# Fitting a minibinder to a Paenibacillus N-acetyltransferase

A surface that mixes oily side chains with acids and bases poses a chemical problem: a binder must cover the nonpolar parts without stranding charged groups away from water or crowding like charges together. The site considered here, on an N-acetyltransferase from Paenibacillus, spreads such a mixture across helices, strands and loops. All structures below, and all verdicts on whether an edit helps or harms binding, come from computation rather than measurement.

Target sequence: MTITTDLIYFRYLTEEDAPALLSLMHRNRAHFEPFTITRPDTFYTLEEQTARIRMWDENRSADKSYNFGLFFKENDELIGELSLFHVAREPAHKCMMGYCLDHAYQGKGIMSQAARLALDFAFDEAGFHRVEAGVMPHNVGSIRVLEKAGFQREGVARKNVKINGVWQDHVMFAILEEDERPRS

Starting binder, 69 residues: MRGYPNEEDQMLIFLRENGLTLADLDEGDADSDDDDADPLLRLARRYFRGDDRAYDQVRRYAKLRRRAR

Modelled complex:
Amino acid sequence: MTITTDLIYFRYLTEEDAPALLSLMHRNRAHFEPFTITRPDTFYTLEEQTARIRMWDENRSADKSYNFGLFFKENDELIGELSLFHVAREPAHKCMMGYCLDHAYQGKGIMSQAARLALDFAFDEAGFHRVEAGVMPHNVGSIRVLEKAGFQREGVARKNVKINGVWQDHVMFAILEEDERPRS
Amino acid sequence: MRGYPNEEDQMLIFLRENGLTLADLDEGDADSDDDDADPLLRLARRYFRGDDRAYDQVRRYAKLRRRAR
């Protein structure tokens, strides 16, 4: 499955993509670290990235998550990852959205475009009613991405998740199938 | 990774706390009762293969294992 705009396209990764996924993770290790759990050195091996892709395939088959590689059209470079996770069907029909982008591609509106395409998939193909996101307050870039994609702020989840020994607040966002949202 | 922790993060935290990797989960056949397999690894493989009951069992087993030690 491939979803595309003028600049980018999505697809599911295969094991052939494991070297590119490793390269993406390795070159962004310092840039991602402030916003996520600390990964052990074993995370940055070809074997572990291959295992991630297999896990993503199995989770998708089980309707547990949907994980997309984000590619730059001009050179087919893997530049990010976007996921829909914490899938809850009847009676909620909702999931959460998360993503990462290569630091070299920041500031170009790319991730907002990616989020809009992922919402089209979530609402038009995957049958979700609601998509949620949680962002640490200091992650101003991610907040802007969500706002530009049409997410609405719902509040602060106080001391929501322990990340690297510290309980972090999250600004909580959501968007509904019936909400007006930017397209194209 | 940016955003809210997901199922992968939950599994990776668990594996790290127990000295295991995602690649360790891949080495075994999902249907195999490998006699060399760590009980936590066997339960994590079932969760990885879509058995939701195994996820709760993995969490409970890991908690008890840490306390017994």
């Amino acid at each position: 499955m491939t979803i595309t705009t003028d600049l980018i396209y999505f697809r599911y990764l295969t094991e052939e993509d494991a070297p590119a996924l490793l390269s993406l993770m390795h070159r962004n290790r310092a840039h991602f670290e402030p916003f996520t759990i600390t990964r052990p050195d074993t995370f940055y091996t070809l074997e572990e990235q291959t295992a991630r892709i297999r896990m993503w395939d199995e989770n998708r088959s089980a309707d547990k998550s949907y994980n997309f590689g984000l590619f730059f059209k001009e050179n087919d470079e893997l530049i990010g990852e976007l996921s829909l996770f914490h899938v809850a069907r009847e009676p909620a029909h909702k999931c959460m959205m998360g993503y990462c982008l290569d630091h070299a591609y920041q500031g170009k509106g790319i991730m907002s475009q990616a989020a809009r395409l992922a919402l089209d998939f979530a609402f038009d193909e995957a049958g979700f009613h609601r998509v949620e996101a949680g962002v640490m307050p200091h992650n101003v870039g991610s907040i802007r991405v969500l706002e530009k994609a049409g997410f609405q702020r719902e509040g602060v989840a106080r001391k929501n998740v322990k990340i690297n020994g510290v309980w972090q607040d999250h600004v909580m966002f959501a968007i509904l199938e019936e909400d007006e949202r930017p397209r194209s | 990774m940016r955003g809210y922790p997901n199922e992968e993060d939950q599994m990776l935290i668990f594996l790290r706390e127990n000295g295991l990797t995602l690649a360790d989960l891949d080495e075994g056949d999902a249907d195999s009762d490998d006699d060399d397999a760590d009980p936590l690894l066997r339960l994590a493989r079932r969760y990885f293969r879509g058995d939701d009951r195994a996820y709760d069992q993995v969490r409970r087993y890991a908690k008890l294992r840490r306390r017994a030690r």

Every edit is made in the binder, and each design is built from and compared with the best design so far.

## 1. R2→D

The edit reverses a charge in the binder's N-terminal loop. The starting design cannot be placed reliably on the target, so R2 has no known partners.

The new design scores above the start, and D2 is carried forward. It lies against target G98 and Y99, pairs backbone to backbone with Y99, and makes further hydrogen bonds to the Y99 backbone and, through its own backbone, to target N139. A short side chain probably lets the loop approach this strand more closely than arginine does.

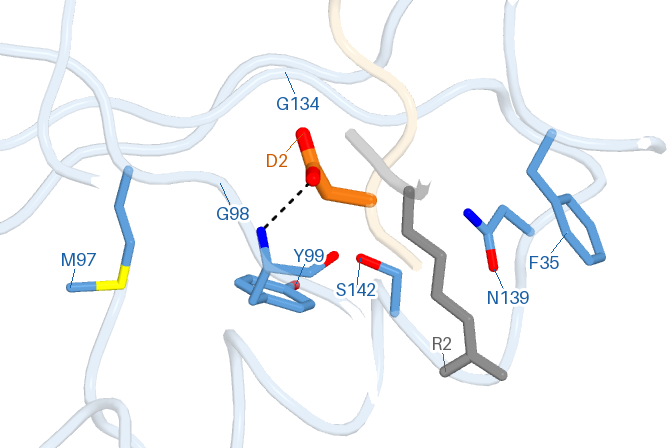
R2→D near target G98, Y99 and N139, with the old side chain in gray, the new one in orange and target residues in blue. Each close-up shows one of several predicted models, with close polar atoms joined by dashes; only those that persist from model to model count as bonds in the text.

## 2. A23→E

Binder A23, in helix 2, rests against target E47, and its backbone hydrogen-bonds to target E48.

Glutamate is predicted to weaken binding, so alanine stays. The model no longer settles on a dependable pose. In this arrangement the edit would put a negative charge beside the target's acids, making repulsion a plausible cause.

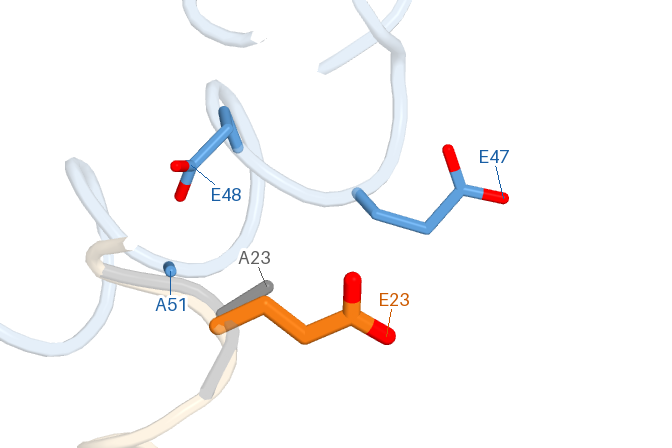
A23→E beside target E47, E48 and A51.

## 3. R16→Q

In helix 1, binder R16 hydrogen-bonds to the backbone of target T38 and leans on target P40.

The design ranks about level with the best design so far and is not adopted. Q16 keeps the contact with P40 but gives up the hydrogen bond, suggesting that neither that bond nor the positive charge contributes much here.

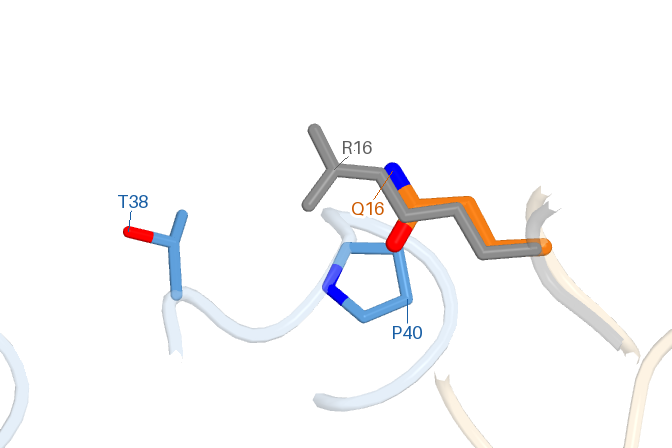
R16→Q with target T38 and P40.

## 4. E7→N

Binder E7, also in helix 1, sits against target H86 and hydrogen-bonds to its backbone.

Predicted binding is essentially unchanged, and E7 remains. The shorter, neutral N7 preserves the hydrogen bond without the packing, while binder D52 comes to touch target K64. A polar group seems sufficient at this position, with or without a charge.

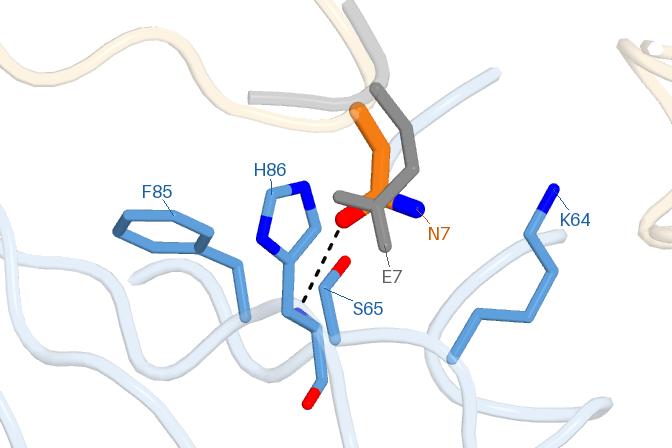
E7→N near target F85 and H86.

## 5. R16→V

This edit puts a small, branched hydrocarbon in place of binder R16, which contacts target P40 and the T38 backbone.

The design scores about the same, and arginine is retained. V16 still meets P40, and elsewhere binder D26 gains contact with target A51. Since arginine, glutamine and valine fare alike, the proline appears to accept whatever carbon surface is offered.

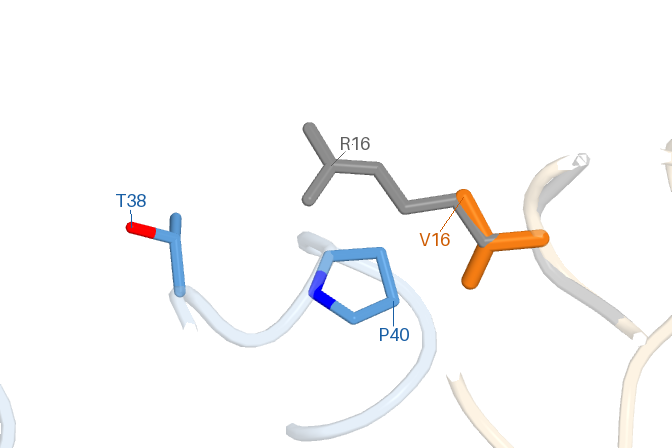
R16→V with target T38 and P40.

## 6. M1→Y

Binder M1 nestles among target F32, T36 and C100, with its backbone hydrogen-bonded to target N139.

Tyrosine ranks lower and is dropped. No reliable pose remains to show why. Methionine's flexibility may help it fit among these neighbors, but the contacts do not establish what tyrosine disturbs.

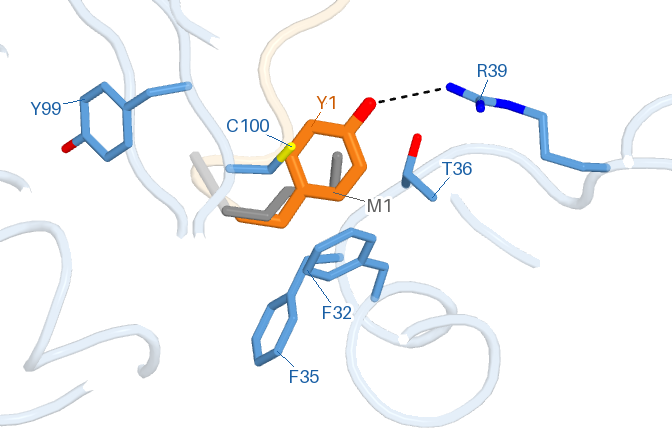
M1→Y among target F32, F35, T36 and C100.

## 7. L22→H

From helix 2, binder L22 lies across target E48, R52 and M55, and its backbone hydrogen-bonds to E48.

The design scores below the best design so far, so leucine stays. Here too the binder's placement becomes uncertain. Leucine suits methionine and the carbon stems of charged side chains, and a polar imidazole ring probably covers that surface less well.

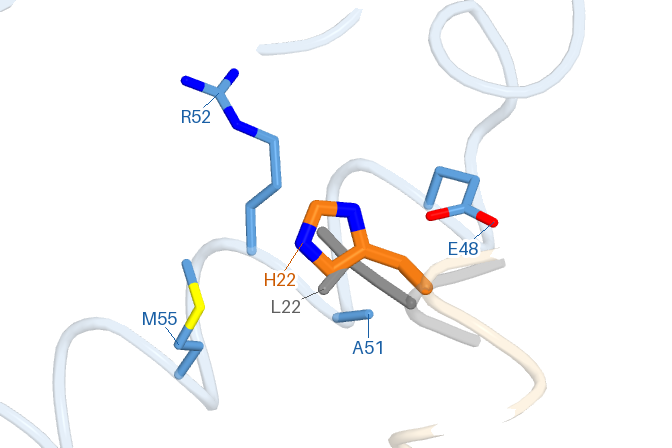
L22→H facing target E48, R52 and M55.

## 8. D26→Y

Binder D26, in helix 2, forms a salt bridge with target R54.

Tyrosine is predicted to strengthen binding greatly, and Y26 is carried forward. It hydrogen-bonds to target E47, and the whole pose shifts. Binder M1 now reaches target F35, the backbone of binder G3 bonds to target H170, and binder R16 bonds to target N164. Meanwhile, binder Y4 loses its hydrogen bond to target N160, and binder E8 leaves target M55 and W56.

Replacing an acid with a hydrogen-bond donor makes chemical sense near a glutamate. With so much rearranged, however, the gain may owe more to the new seating than to that bond.

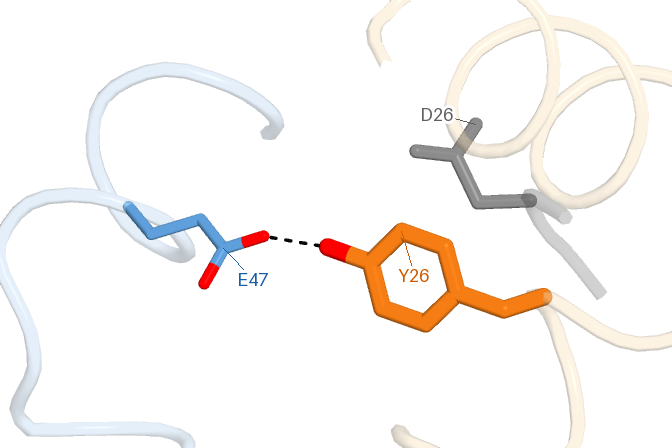
D26→Y near target E47, with the old binder laid onto the new pose.

## 9. D2→S, R16→K and Q57→Y

Binder D2 lies along target G98 and Y99, hydrogen-bonding to the Y99 backbone. Binder R16 bonds to target N164, and binder Q57, in helix 4, bonds to target N59.

The combination ranks higher, and all three edits are kept. S2 maintains the bonds to Y99 and adds one from its backbone to target N139. K16 only grazes target T38 and N164, while Y57 settles against target M55. Elsewhere, binder Y4 regains its bond to target N160 and binder L12 meets target R39, though binder G3 and E7 lose their bonds to target H170 and H86.

An aromatic ring on methionine is an attractive explanation, but this design cannot apportion credit among the edits.

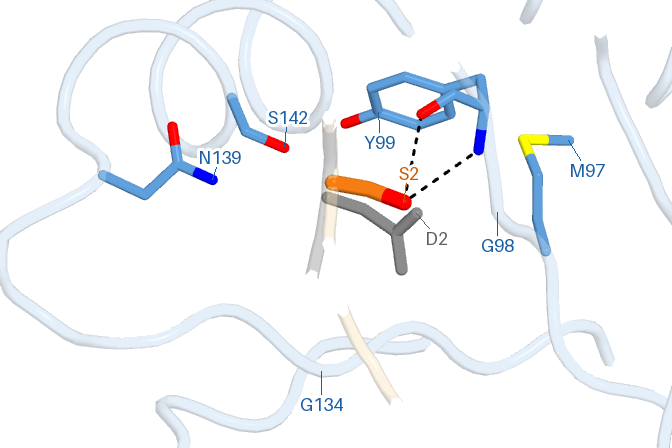
D2→S near target G98, Y99 and N139.

## 10. Y4→R

Binder Y4, in the N-terminal loop, is surrounded by target F85, M96, G134, H170 and M172, and hydrogen-bonds to target N160.

Arginine scores far below the best design so far and is discarded. The model loses any well-defined pose. Tyrosine offers this largely nonpolar pocket a flat ring with a polar tip, whereas arginine would probably bury a charge with no acid to balance it.

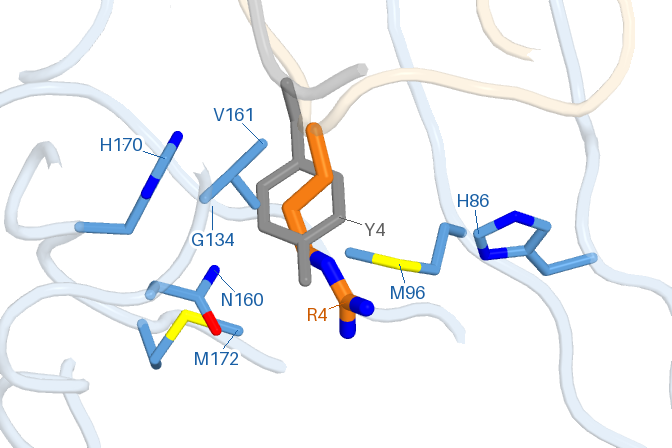
Y4→R among target M96, G134, N160, H170 and M172.

## 11. E17→D

Binder E17, in helix 1, only brushes target K162.

Shortening it makes no appreciable difference to predicted binding, and glutamate stays. D17 has no lasting contact with the target. Although the charges are opposite, the original pairing was apparently too marginal to matter.

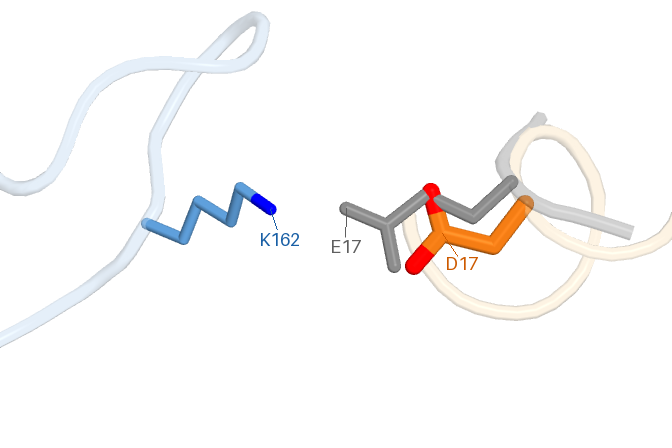
E17→D near target K162.

## 12. S2→D

This edit restores aspartate in the binder's loop, where S2 touches target Y99 and hydrogen-bonds to its backbone and to target N139.

The two designs rank about equally, so serine remains. D2 makes the same bonds and also touches target G98. Binder G3 and K16 gain hydrogen bonds to target H170 and N164, while binder Y4 and Y26 lose theirs to target N160 and E47.

Either small polar residue evidently serves. The gain in design 9 therefore probably comes from K16, Y57 or both.

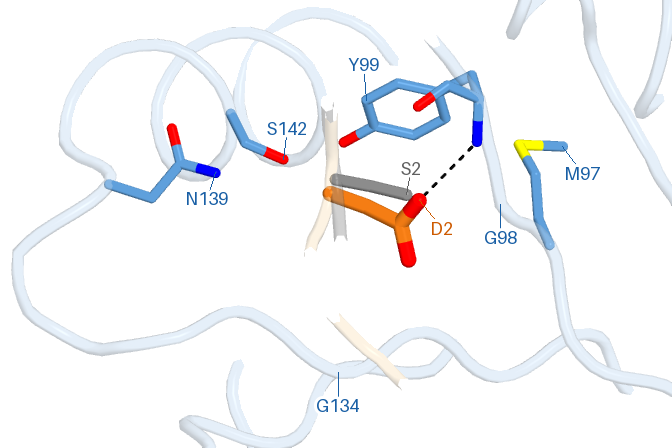
S2→D near target G98, Y99 and N139.

## 13. M1→W, P5→V and E8→D

Binder M1 fits among target F32, F35, T36 and C100, with a backbone bond to target N139. Binder P5 rests on target V161 and I163, and binder E8 forms a salt bridge with target R52.

Together the edits are predicted to weaken binding severely, and none is kept. W1 retains methionine's contacts, but V5 and D8 leave their predecessors' partners and merely skim target F85 and W56, respectively. Also lost are the bonds from binder Y4, Y26 and R67 to target N160, E47 and E58.

Removing proline may loosen the loop, and aspartate may be too short to reach the arginine. No edit is tested alone, however, so tryptophan cannot be cleared either.

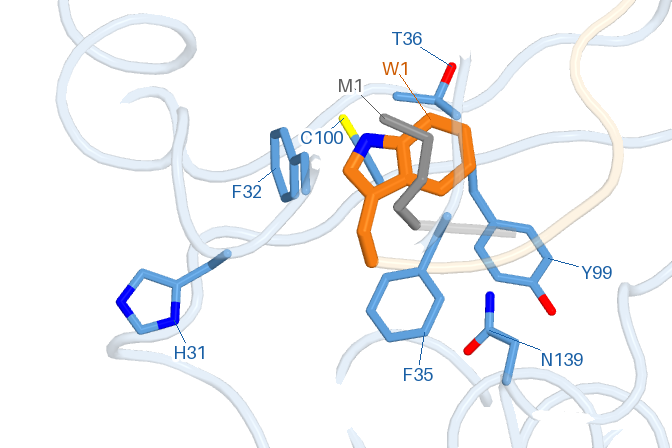
M1→W among target F32, F35, T36 and C100.

## 14. D9→P

Binder D9, in helix 1, touches target I37 and forms a salt bridge with target R39.

Proline ranks far lower, so D9 stays. The binder can no longer be positioned with confidence. Proline removes both the charge and the backbone NH and may distort the helix, so the lost salt bridge need not be the whole cause.

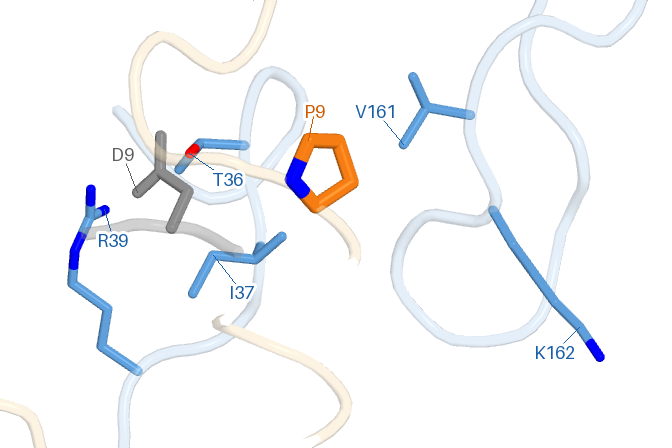
D9→P near target I37 and R39, with the variant laid onto the earlier design's pose.

## 15. A23→E

The edit from design 2 returns in a different setting: binder A23 now makes no consistent contact with the target.

This time the design scores on a par with the best design so far, and alanine is retained. E23 just grazes target T42. The position no longer contacts target E47 and E48, which probably explains why the added charge is now tolerated.

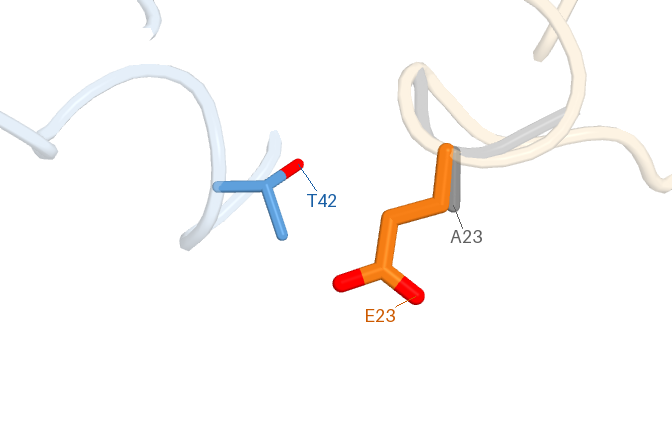
A23→E near target T42.

## What the target asks of a binder

The best design overall is design 9, which differs from the start by R2→S, R16→K, D26→Y and Q57→Y. It ranks far above the start, and its interface is predicted with confidence.

Final binder: MSGYPNEEDQMLIFLKENGLTLADLYEGDADSDDDDADPLLRLARRYFRGDDRAYDYVRRYAKLRRRAR

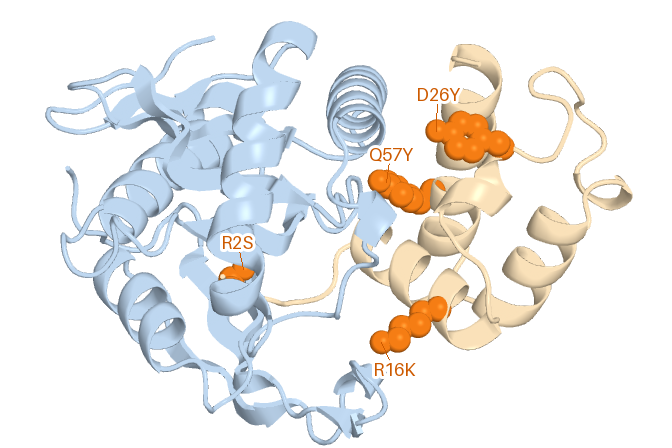
The final complex, with the target in pale blue, the binder in pale orange and side chains that differ from the start as orange spheres.

The predictions favor an N-terminal loop fitted closely into the target. It carries methionine at position 1 against target F32 and F35, serine or aspartate at position 2 along the target Y99 backbone, and tyrosine at position 4 in the pocket lined by target F85, M96 and M172. Binder P5 covers target V161 and I163, although its contribution is not isolated.

In the helices, the favored design pairs binder E8 and D9 with target R52 and R39, keeps leucine at position 22, and offers binder Y26 to target E47. Helix 4 lays Y57, Y61 and L64 on target M55, while binder R60, R65 and R67 meet the target's glutamates; these helix 4 contacts are not tested individually. Binder positions 7, 16 and 17 tolerate the replacements tried.

The predictions argue against tyrosine at binder position 1, arginine at 2 or 4, proline at 9, histidine at 22 and aspartate at 26. They disfavor glutamate at position 23 when the pose places it beside the target's acids, so a position's preferences should be reconsidered whenever the binder moves.